How do you grip a protein surface that offers so little grease? This site on a BIG2 domain-containing protein is made of strands and loops rich in threonine, with lysines and glutamates scattered among them. Such side chains are comfortable in water, so a binder has to replace the hydrogen bonds it displaces, pair up charges and find what nonpolar surface it can.

The target: MFTGSYGKLETNTATVTVNEKTVEVESVELDTITAEVKIGETIDLKATVKPDGATDKKLTWKSSDTELATVTQTGKVKGVSEGEVKITATSSNGKSAEATVTVSKPDTE

The starting binder, a nanobody: QVQLVESGGGLVQVGGSLRLSCVVSGSISSLDDIGWYRQAPGKRREMVADINSNDRTYYAGSVKGRFTISRDNAKKTSYLQMNNVKPEDTGVYYCRLFDDVAYWGQGTQVTVSS

Co-folded model of the target and the binder:
């Protein structure tokens, strides 16, 4: 009987657990580490999970201050008030990447 | 499946008041991040008020002290109370639910006359 499992090494001291073949997330990368958005406008931060073959590529996005900017779970950022804010994308196994977003006043007409 | 419908627009005299409503229907759980925008002819659409999940509000400087945003999650409705209106408040007013997919209303016209 064939199974498609391979071992996962938990720690130097842990019992090796053989699981179904999974590919862990090794890193999360953003297309930029700095960005600007104007109040009321949106930008998209694009995240890349490495390796491409990782089993679970889901990311959770957070804003360090939702008074300054909010973010959706696909990385769309809305500027709310002037200032600098950190936007972080985190994988299910805790790998993360962060961008500093500067929110600025709208252009004058 | 998600629709936003603005209402309450119309003619209002300078110094008067008007209350806009945005009713949200469809498969949503809350109005956690909803904003009001306006667009005057020949101008860019601008955010005039916003309310986030923590009930924190933002107002553009041109409307601060005169406009109040609120929401009622039970009715799935956001309100924009416009007081002491000025000619420069004339435009089409839109509500927006900020989400992974942008949801906008069709707009309601506000015209401030002297």
């Amino acid at each position: 009987m064939f199974t498609g499992s391979y071992g996962k090494l938990e720690t130097n001291t842990a019992t090796v657990t053989v699981n179904e073949k999974t590919v862990e997330v090794e890193s999360v990368e953003l297309d930029t580490i700095t960005a600007e958005v104007k109040i009321g406008e949106t930008i998209d931060l694009k995240a890349t999970v490495k390796p491409d073959g990782a089993t679970d590529k889901k990311l959770t996005w957070k804003s360090s201050d939702t008074e300054l900017a909010t973010v959706t779970q696909t990385g769309k950022v809305k500027g709310v008030s002037e200032g600098e804010v950190k936007i972080t994308a985190t994988s299910s196994n805790g790998k993360s990447a962060e961008a500093t977003v500067t929110v600025s006043k709208p252009d004058t007409e | 499946q998600v629709q936003l419908v603005e209402s309450g627009g119309g003619l209002v005299q300078v110094g008067g008041s008007l209350r806009l409503s945005c009713v949200v229907s469809g498969s949503i759980s809350s109005l956690d991040d909803i904003g009001w925008y306006r667009q005057a002819p020949g101008k860019r659409r601008e955010m005039v008020a916003d309310i986030n999940s923590n009930d924190r509000t933002y107002y553009a400087g041109s409307v601060k002290g005169r406009f109040t945003i609120s929401r009622d999650n039970a009715k799935k409705t956001s309100y924009l109370q416009m007081n002491n209106v000025k000619p420069e408040d004339t435009g089409v007013y839109y509500c927006r639910l900020f989400d992974d997919v942008a949801y906008w209303g069709q707009g309601t016209q506000v015209t401030v006359s002297s």

Residues are numbered sequentially along each chain, without an antibody numbering scheme. Every structure and binding effect here is computed rather than measured.

In the starting model, the binder's Asp33 (CDR1) and Asp50 (CDR2) form salt bridges with the target's Lys78, while Phe98 (CDR3) lies across the neighboring strands. Each candidate is compared with the working design, the best one so far, which at first is this nanobody.

## Candidate 1: positions 56 and 100

Changing arginine 56 to tyrosine and aspartate 100 to tyrosine sharply reduces predicted binding. In CDR2, Arg56 forms a salt bridge with the target's Glu67, and in CDR3, Asp100 hydrogen-bonds to the target's Thr72 and Thr74. Bulky, neutral rings are plausibly poor substitutes for both, though the variant has no reliable docked structure to show which matters more.

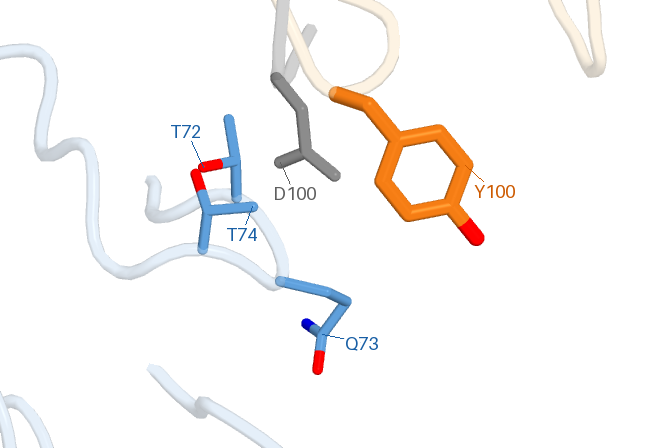
Aspartate 100 to tyrosine, overlaid on the earlier pose near the target's Thr72, Gln73 and Thr74, with the old side chain gray, the new one orange and target residues blue. Only one of the repeated predictions is pictured each time, with dashes for its possible hydrogen bonds; the text follows the consensus of the predictions, so the two can differ.

## Candidate 2: positions 33, 58 and 98

Aspartate 33 to asparagine, tyrosine 58 to isoleucine and phenylalanine 98 to isoleucine together look like a major downgrade in silico. No convincing complex emerges. Asparagine cannot reproduce Asp33's salt bridge to the target's Lys78. The isoleucines replace flat rings: Tyr58 rests on the target's Ile39 and Val80, and Phe98 spans Thr42, Thr70, Thr72 and Lys76 through Lys78. Lost charge, lost coverage or both could be responsible.

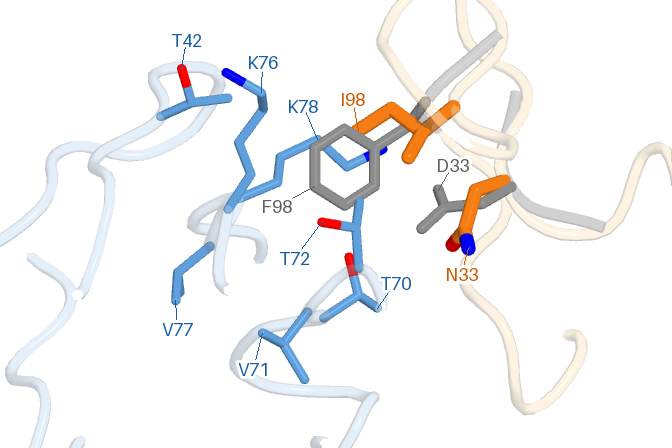
Phenylalanine 98 to isoleucine and aspartate 33 to asparagine, overlaid on the earlier pose near the target's Thr42, Thr70, Thr72 and Lys78.

## Candidate 3: positions 98 and 99

With phenylalanine 98 to leucine and aspartate 99 to glutamine, the nanobody may well bind far less tightly, and the model cannot place it with confidence. Asp99 only grazes the target's Thr72 and Lys76, so suspicion falls on the well-connected Phe98. Leucine is hydrophobic too, but has no broad face to lay over threonine methyl groups and lysine stems.

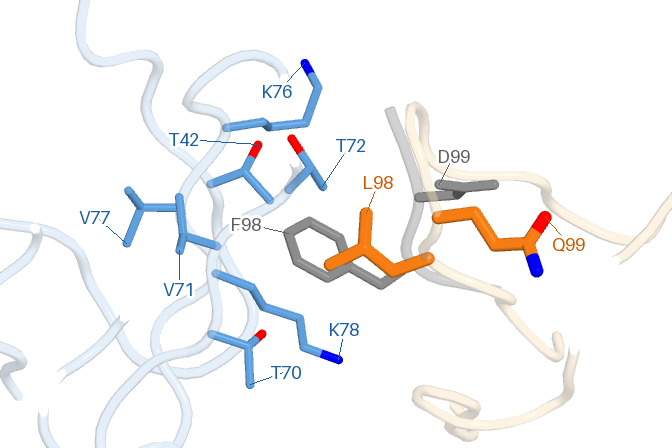
Phenylalanine 98 to leucine and aspartate 99 to glutamine, overlaid on the earlier pose near the target's Thr42, Thr72, Lys76 and Lys78.

## Candidate 4: positions 96 and 100

Next to the working design, a variant with arginine 96 to isoleucine and aspartate 100 to glycine is predicted to bind much worse. Its docking is uncertain. Arg96, in CDR3, only skims the target's Gly40, Thr42 and Lys78. Glycine removes the carboxylate that accepts hydrogen bonds from the target's Thr72 and Thr74, and may loosen the loop, though either change could be the costly one.

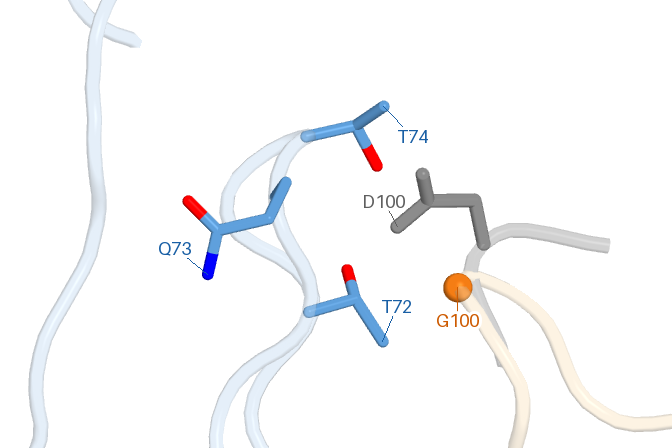
Aspartate 100 to glycine, overlaid on the earlier pose near the target's Thr72, Gln73 and Thr74.

## Candidate 5: positions 53 and 102

Serine 53 to tyrosine with alanine 102 to aspartate gives a much stronger predicted hit. Neither original residue holds a steady contact. Now Tyr53 in CDR2 leans on the target's Thr66, Asp102 in CDR3 brushes Thr42, and the binder's Arg96 gains a hydrogen bond to that same Thr42. The ring probably covers surface that serine could not reach, while the aspartate may help position Arg96. Both changes enter the working design.

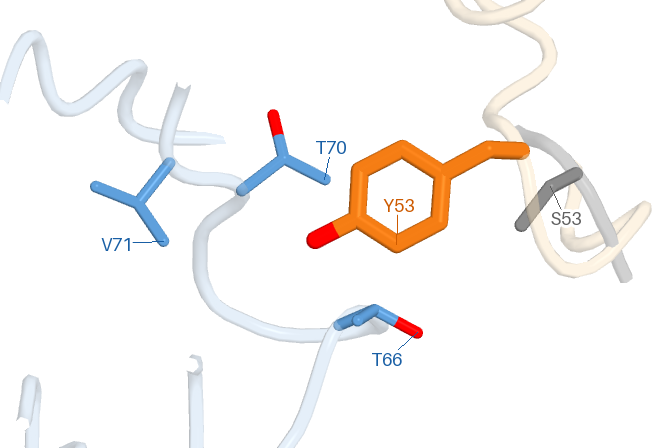
Serine 53 to tyrosine, beside the target's Thr66, Thr70 and Val71.

## Candidate 6: positions 56 and 99

Changing arginine 56 to threonine and aspartate 99 to tryptophan cuts predicted binding severely, leaving no dependable pose. Threonine is short and neutral, so it cannot keep the salt bridge to the target's Glu67. Tryptophan may also crowd the spot where Asp99 lightly meets the target's Thr72 and Lys76.

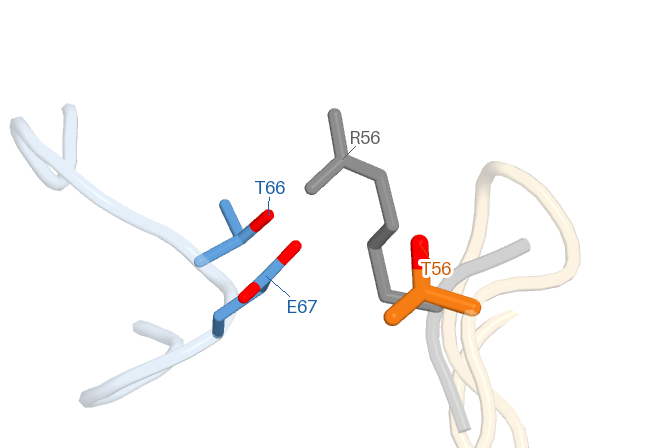
Arginine 56 to threonine, overlaid on the earlier pose near the target's Thr66 and Glu67.

## Candidate 7: positions 56, 99 and 101

Arginine 56 to lysine, aspartate 99 to threonine and valine 101 to aspartate look like an upgrade in silico. The contacts do not explain why. Lys56 still lies against the target's Glu67, though without the salt bridge in this model. Thr99 grazes the target's Thr72 and Lys76 just as aspartate did, and Asp101, like the valine, has no steady partner. All three changes are carried forward.

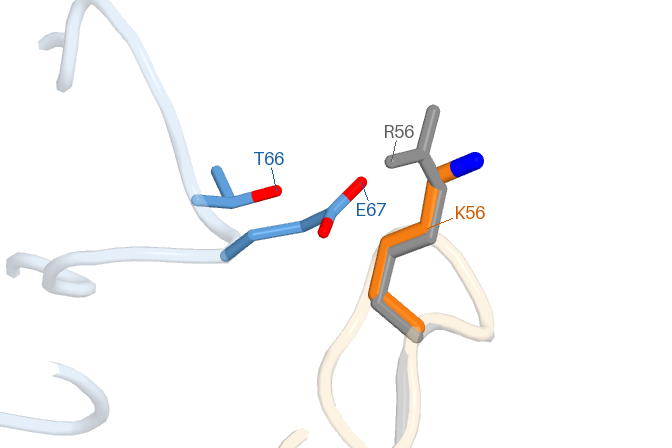
Arginine 56 to lysine, beside the target's Thr66 and Glu67.

## Candidate 8: positions 50, 58 and 96

A binder with aspartate 50 to glutamate, tyrosine 58 to methionine and arginine 96 to leucine is expected to hold on far more weakly. It settles into no trustworthy pose. Glutamate keeps the charge, but its extra carbon may misalign the salt bridge to the target's Lys78. Methionine removes the ring from the target's Ile39 and Val80, and leucine cannot make Arg96's hydrogen bonds to Thr42 and the Gly40 backbone.

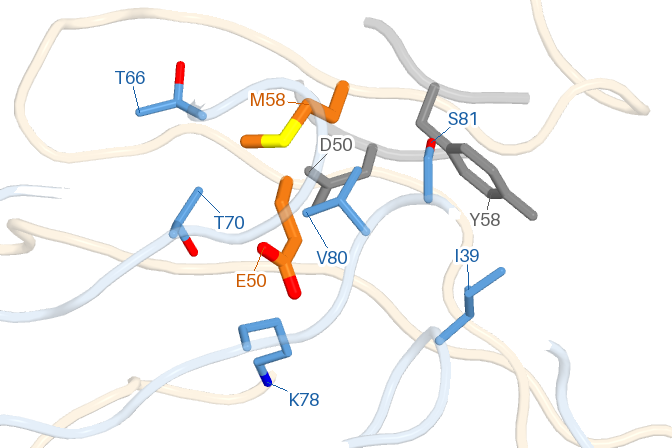
Tyrosine 58 to methionine and aspartate 50 to glutamate, near the target's Ile39, Lys78 and Val80.

## Candidate 9: positions 53, 56 and 99

Tyrosine 53 to serine, lysine 56 to arginine and threonine 99 to aspartate, all returns to starting residues, yield much worse predicted binding than the working design. Tyr53 covers the target's Thr66 and Thr70, whereas serine hardly reaches Thr66, and the binder's Asn52 and Asn54 lose their hydrogen bonds to that residue. Asp99 stays marginal, while Arg96 ends up near the target's like-charged Lys78. Arg56 does regain its salt bridge to Glu67, so restoring one attractive contact need not improve the whole interface.

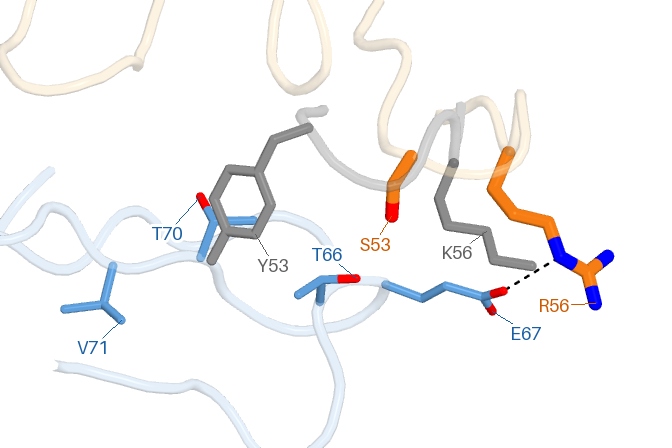
Lysine 56 to arginine and tyrosine 53 to serine, near the target's Thr66, Glu67 and Thr70.

## Candidate 10: position 99

Threonine 99 to valine, on its own, makes a stronger predicted hit. Where Thr99 only skimmed the target, Val99 and its neighbor Asp100 now form backbone-to-backbone hydrogen bonds with the target's Gln73. The binder's Asp101 gains a hydrogen bond to Thr74, and Phe98 reaches Val71. Some contacts fade, including the binder's Tyr37 against Gly40, Met47 against Val80 and a hydrogen bond from Asn52 to Thr66.

Valine has nearly threonine's shape, with a methyl replacing the hydroxyl. Since its new bond runs through the main chain, the benefit probably comes from how CDR3 settles against the target. Val99 joins the working design.

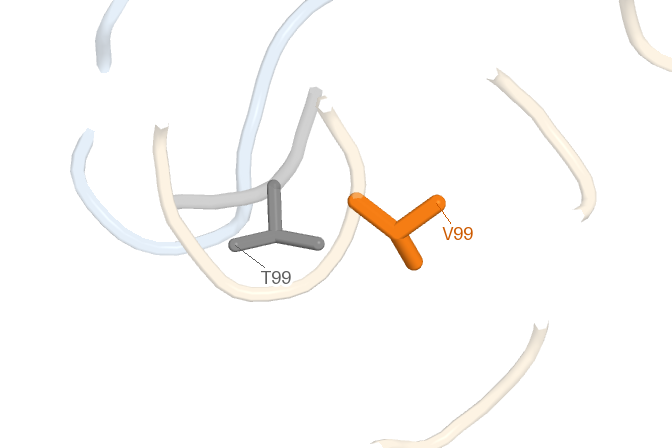
Threonine 99 to valine, with the old binder overlaid on the new pose and no target residue close enough to draw.

## Candidate 11: positions 58, 96 and 98

Tyrosine 58 to arginine, arginine 96 to phenylalanine and phenylalanine 98 to leucine greatly reduce predicted binding, and no clear docking remains. The changes put a charge by the target's nonpolar Val80, remove the hydrogen bond to Thr42 and shrink the side chain that spans the strands. A ring at 96 apparently does not make up for these losses.

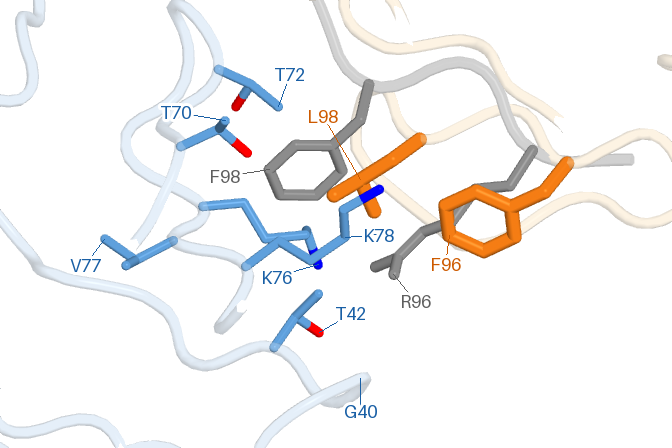
Phenylalanine 98 to leucine and arginine 96 to phenylalanine, overlaid on the earlier pose near the target's Gly40, Thr42, Lys76 and Lys78.

## Candidate 12: position 33

Aspartate 33 to serine looks like a steep downgrade in silico. This single change is enough to leave the model without a reliable complex. Asp33 touches and hydrogen-bonds to the target's Thr70 while pairing with Lys78. Serine can hydrogen-bond, but is shorter and neutral. Asparagine in candidate 2 was neutral too, which fits the inference that charge matters here.

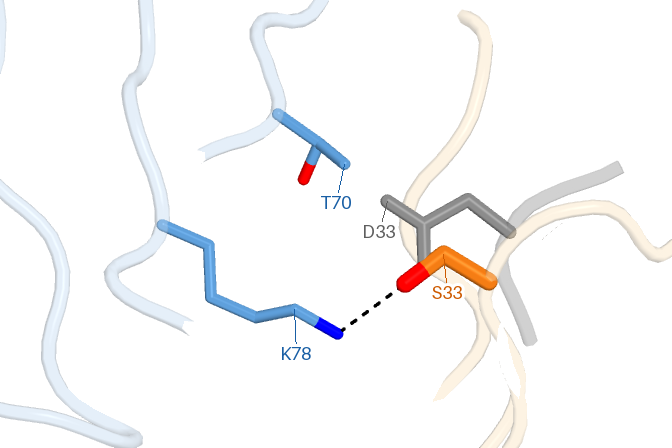
Aspartate 33 to serine, overlaid on the earlier pose near the target's Thr70 and Lys78.

## Candidate 13: position 52

Taken alone, asparagine 52 to aspartate may well make the nanobody bind far less tightly. In the working design, Asn52 in CDR2 still hydrogen-bonds to the backbone of the target's Thr66. Asp52 has no steady contact, and the binder's Tyr53 slips off Thr70 while Met47 leaves Gly40. The likely reason is that asparagine's amide can donate a hydrogen bond to a backbone carbonyl and a carboxylate cannot. The target's nearby Glu67 may also repel the new charge.

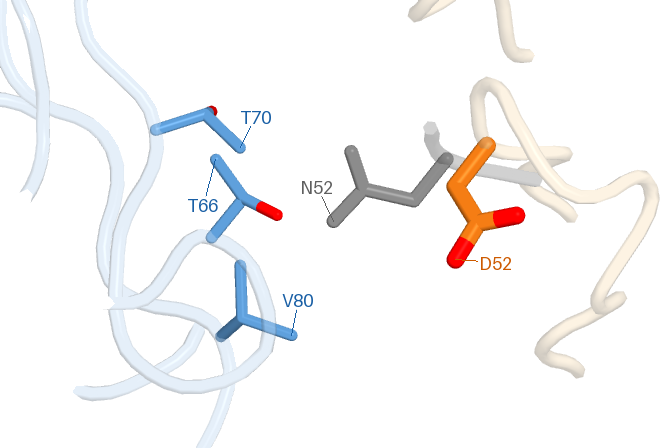
Asparagine 52 to aspartate, near the target's Thr66, Thr70 and Val80.

## Candidate 14: positions 53 and 99

Tyrosine 53 to leucine with valine 99 to alanine is predicted to bind much worse than the working design. Leucine keeps contact with the target's Thr66 but misses Thr70. Ala99 loses the backbone bond to Gln73 and merely brushes Thr72, and the binder's Asp101 lets go of Thr74. Alanine has the same backbone atoms as valine, so valine's branched, nonpolar side chain may be what holds the loop in register.

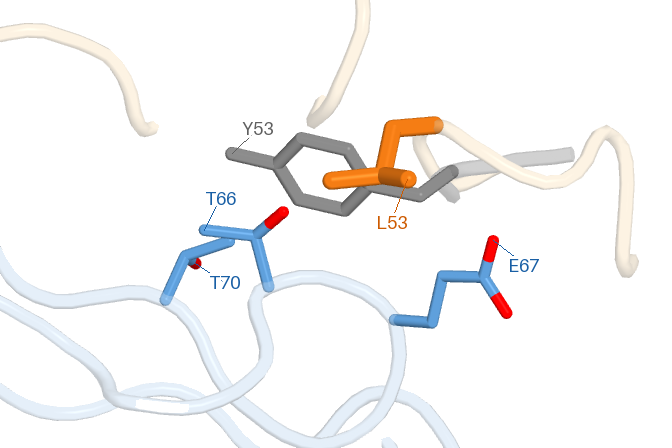
Tyrosine 53 to leucine, with the old binder overlaid on the new pose, near the target's Thr66, Glu67 and Thr70.

## Candidate 15: positions 96 and 98

Arginine 96 to alanine with phenylalanine 98 to valine gives a far weaker predicted hit, with no credible pose. Alanine cannot hydrogen-bond to the target's Thr42 as Arg96 does, and valine is probably too small to span the surface from Thr42 to Val71 and Lys76.

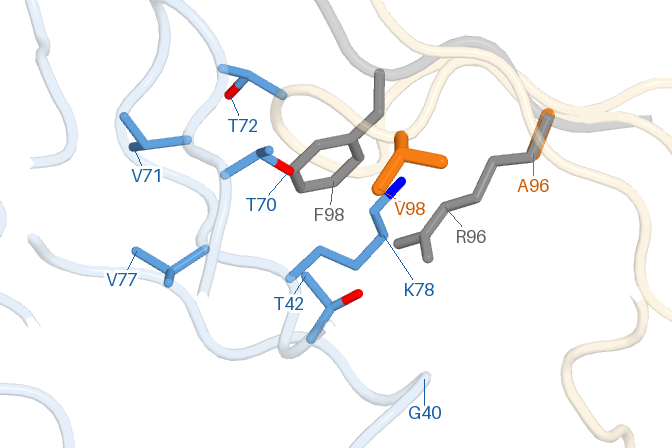
Phenylalanine 98 to valine and arginine 96 to alanine, overlaid on the earlier pose near the target's Thr42, Val71 and Lys78.

## Candidate 16: positions 52, 53 and 102

Changing asparagine 52 to aspartate, tyrosine 53 to glutamate and aspartate 102 to asparagine lowers predicted binding drastically. The model finds no firm placement. Asp52 was already costly alone, and Glu53 trades the ring on the target's Thr66 and Thr70 for another acid near Glu67. Asn102 removes a negative charge that lay against the target's Lys76.

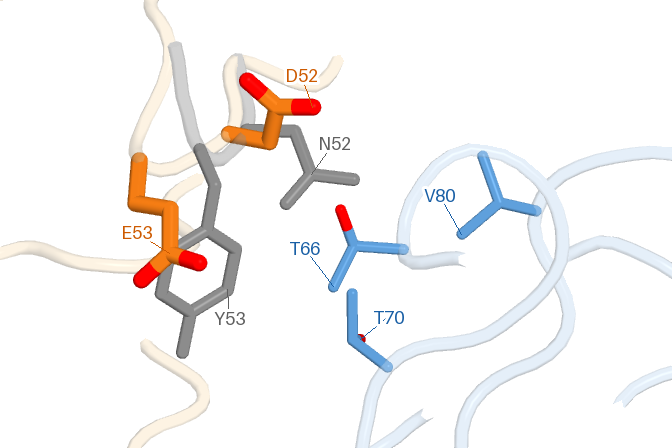
Asparagine 52 to aspartate and tyrosine 53 to glutamate, overlaid on the earlier pose near the target's Thr66, Thr70 and Val80.

## The resulting design

The best design overall is candidate 10: QVQLVESGGGLVQVGGSLRLSCVVSGSISSLDDIGWYRQAPGKRREMVADINYNDKTYYAGSVKGRFTISRDNAKKTSYLQMNNVKPEDTGVYYCRLFVDDDYWGQGTQVTVSS

It differs from the start by Tyr53, Lys56, Val99, Asp101 and Asp102, and is predicted to bind far better, with a confidently modelled interface. In this model, Lys56 does form a salt bridge with the target's Glu67, and Asp101 forms one with Lys76.

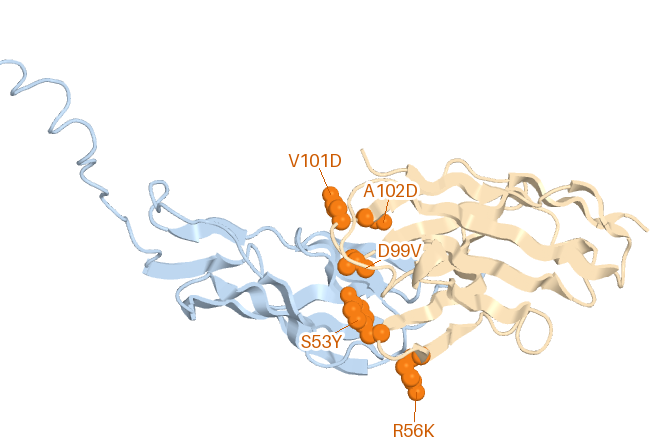
The whole final complex, with the target pale blue, the binder pale orange and side chains that differ from the start shown as orange spheres.

## What this target wants

The predictions favor acids facing the target's lysines, with the binder's Asp33 and Asp50 at Lys78 and Asp101 at Lys76. They favor bases facing its glutamates, with Lys56 at Glu67 and the framework's Arg44 at Glu41. Flat rings suit the surface in between: Phe98 across the strands, Tyr53 over Thr66 and Thr70, and Tyr58 on Val80. Hydrogen bonds complete the fit, from Asn52 to the Thr66 backbone, from Arg96 to Thr42, and from the main chain of Val99 and Asp100 to Gln73.

The firmest lessons come from single changes: keep aspartate at 33, keep asparagine rather than an acid at 52, and prefer valine to threonine at 99. The predictions also argue against trading the rings for aliphatic side chains, making 96 hydrophobic or removing the positive charge at 56, though those changes were only tried in combination with others.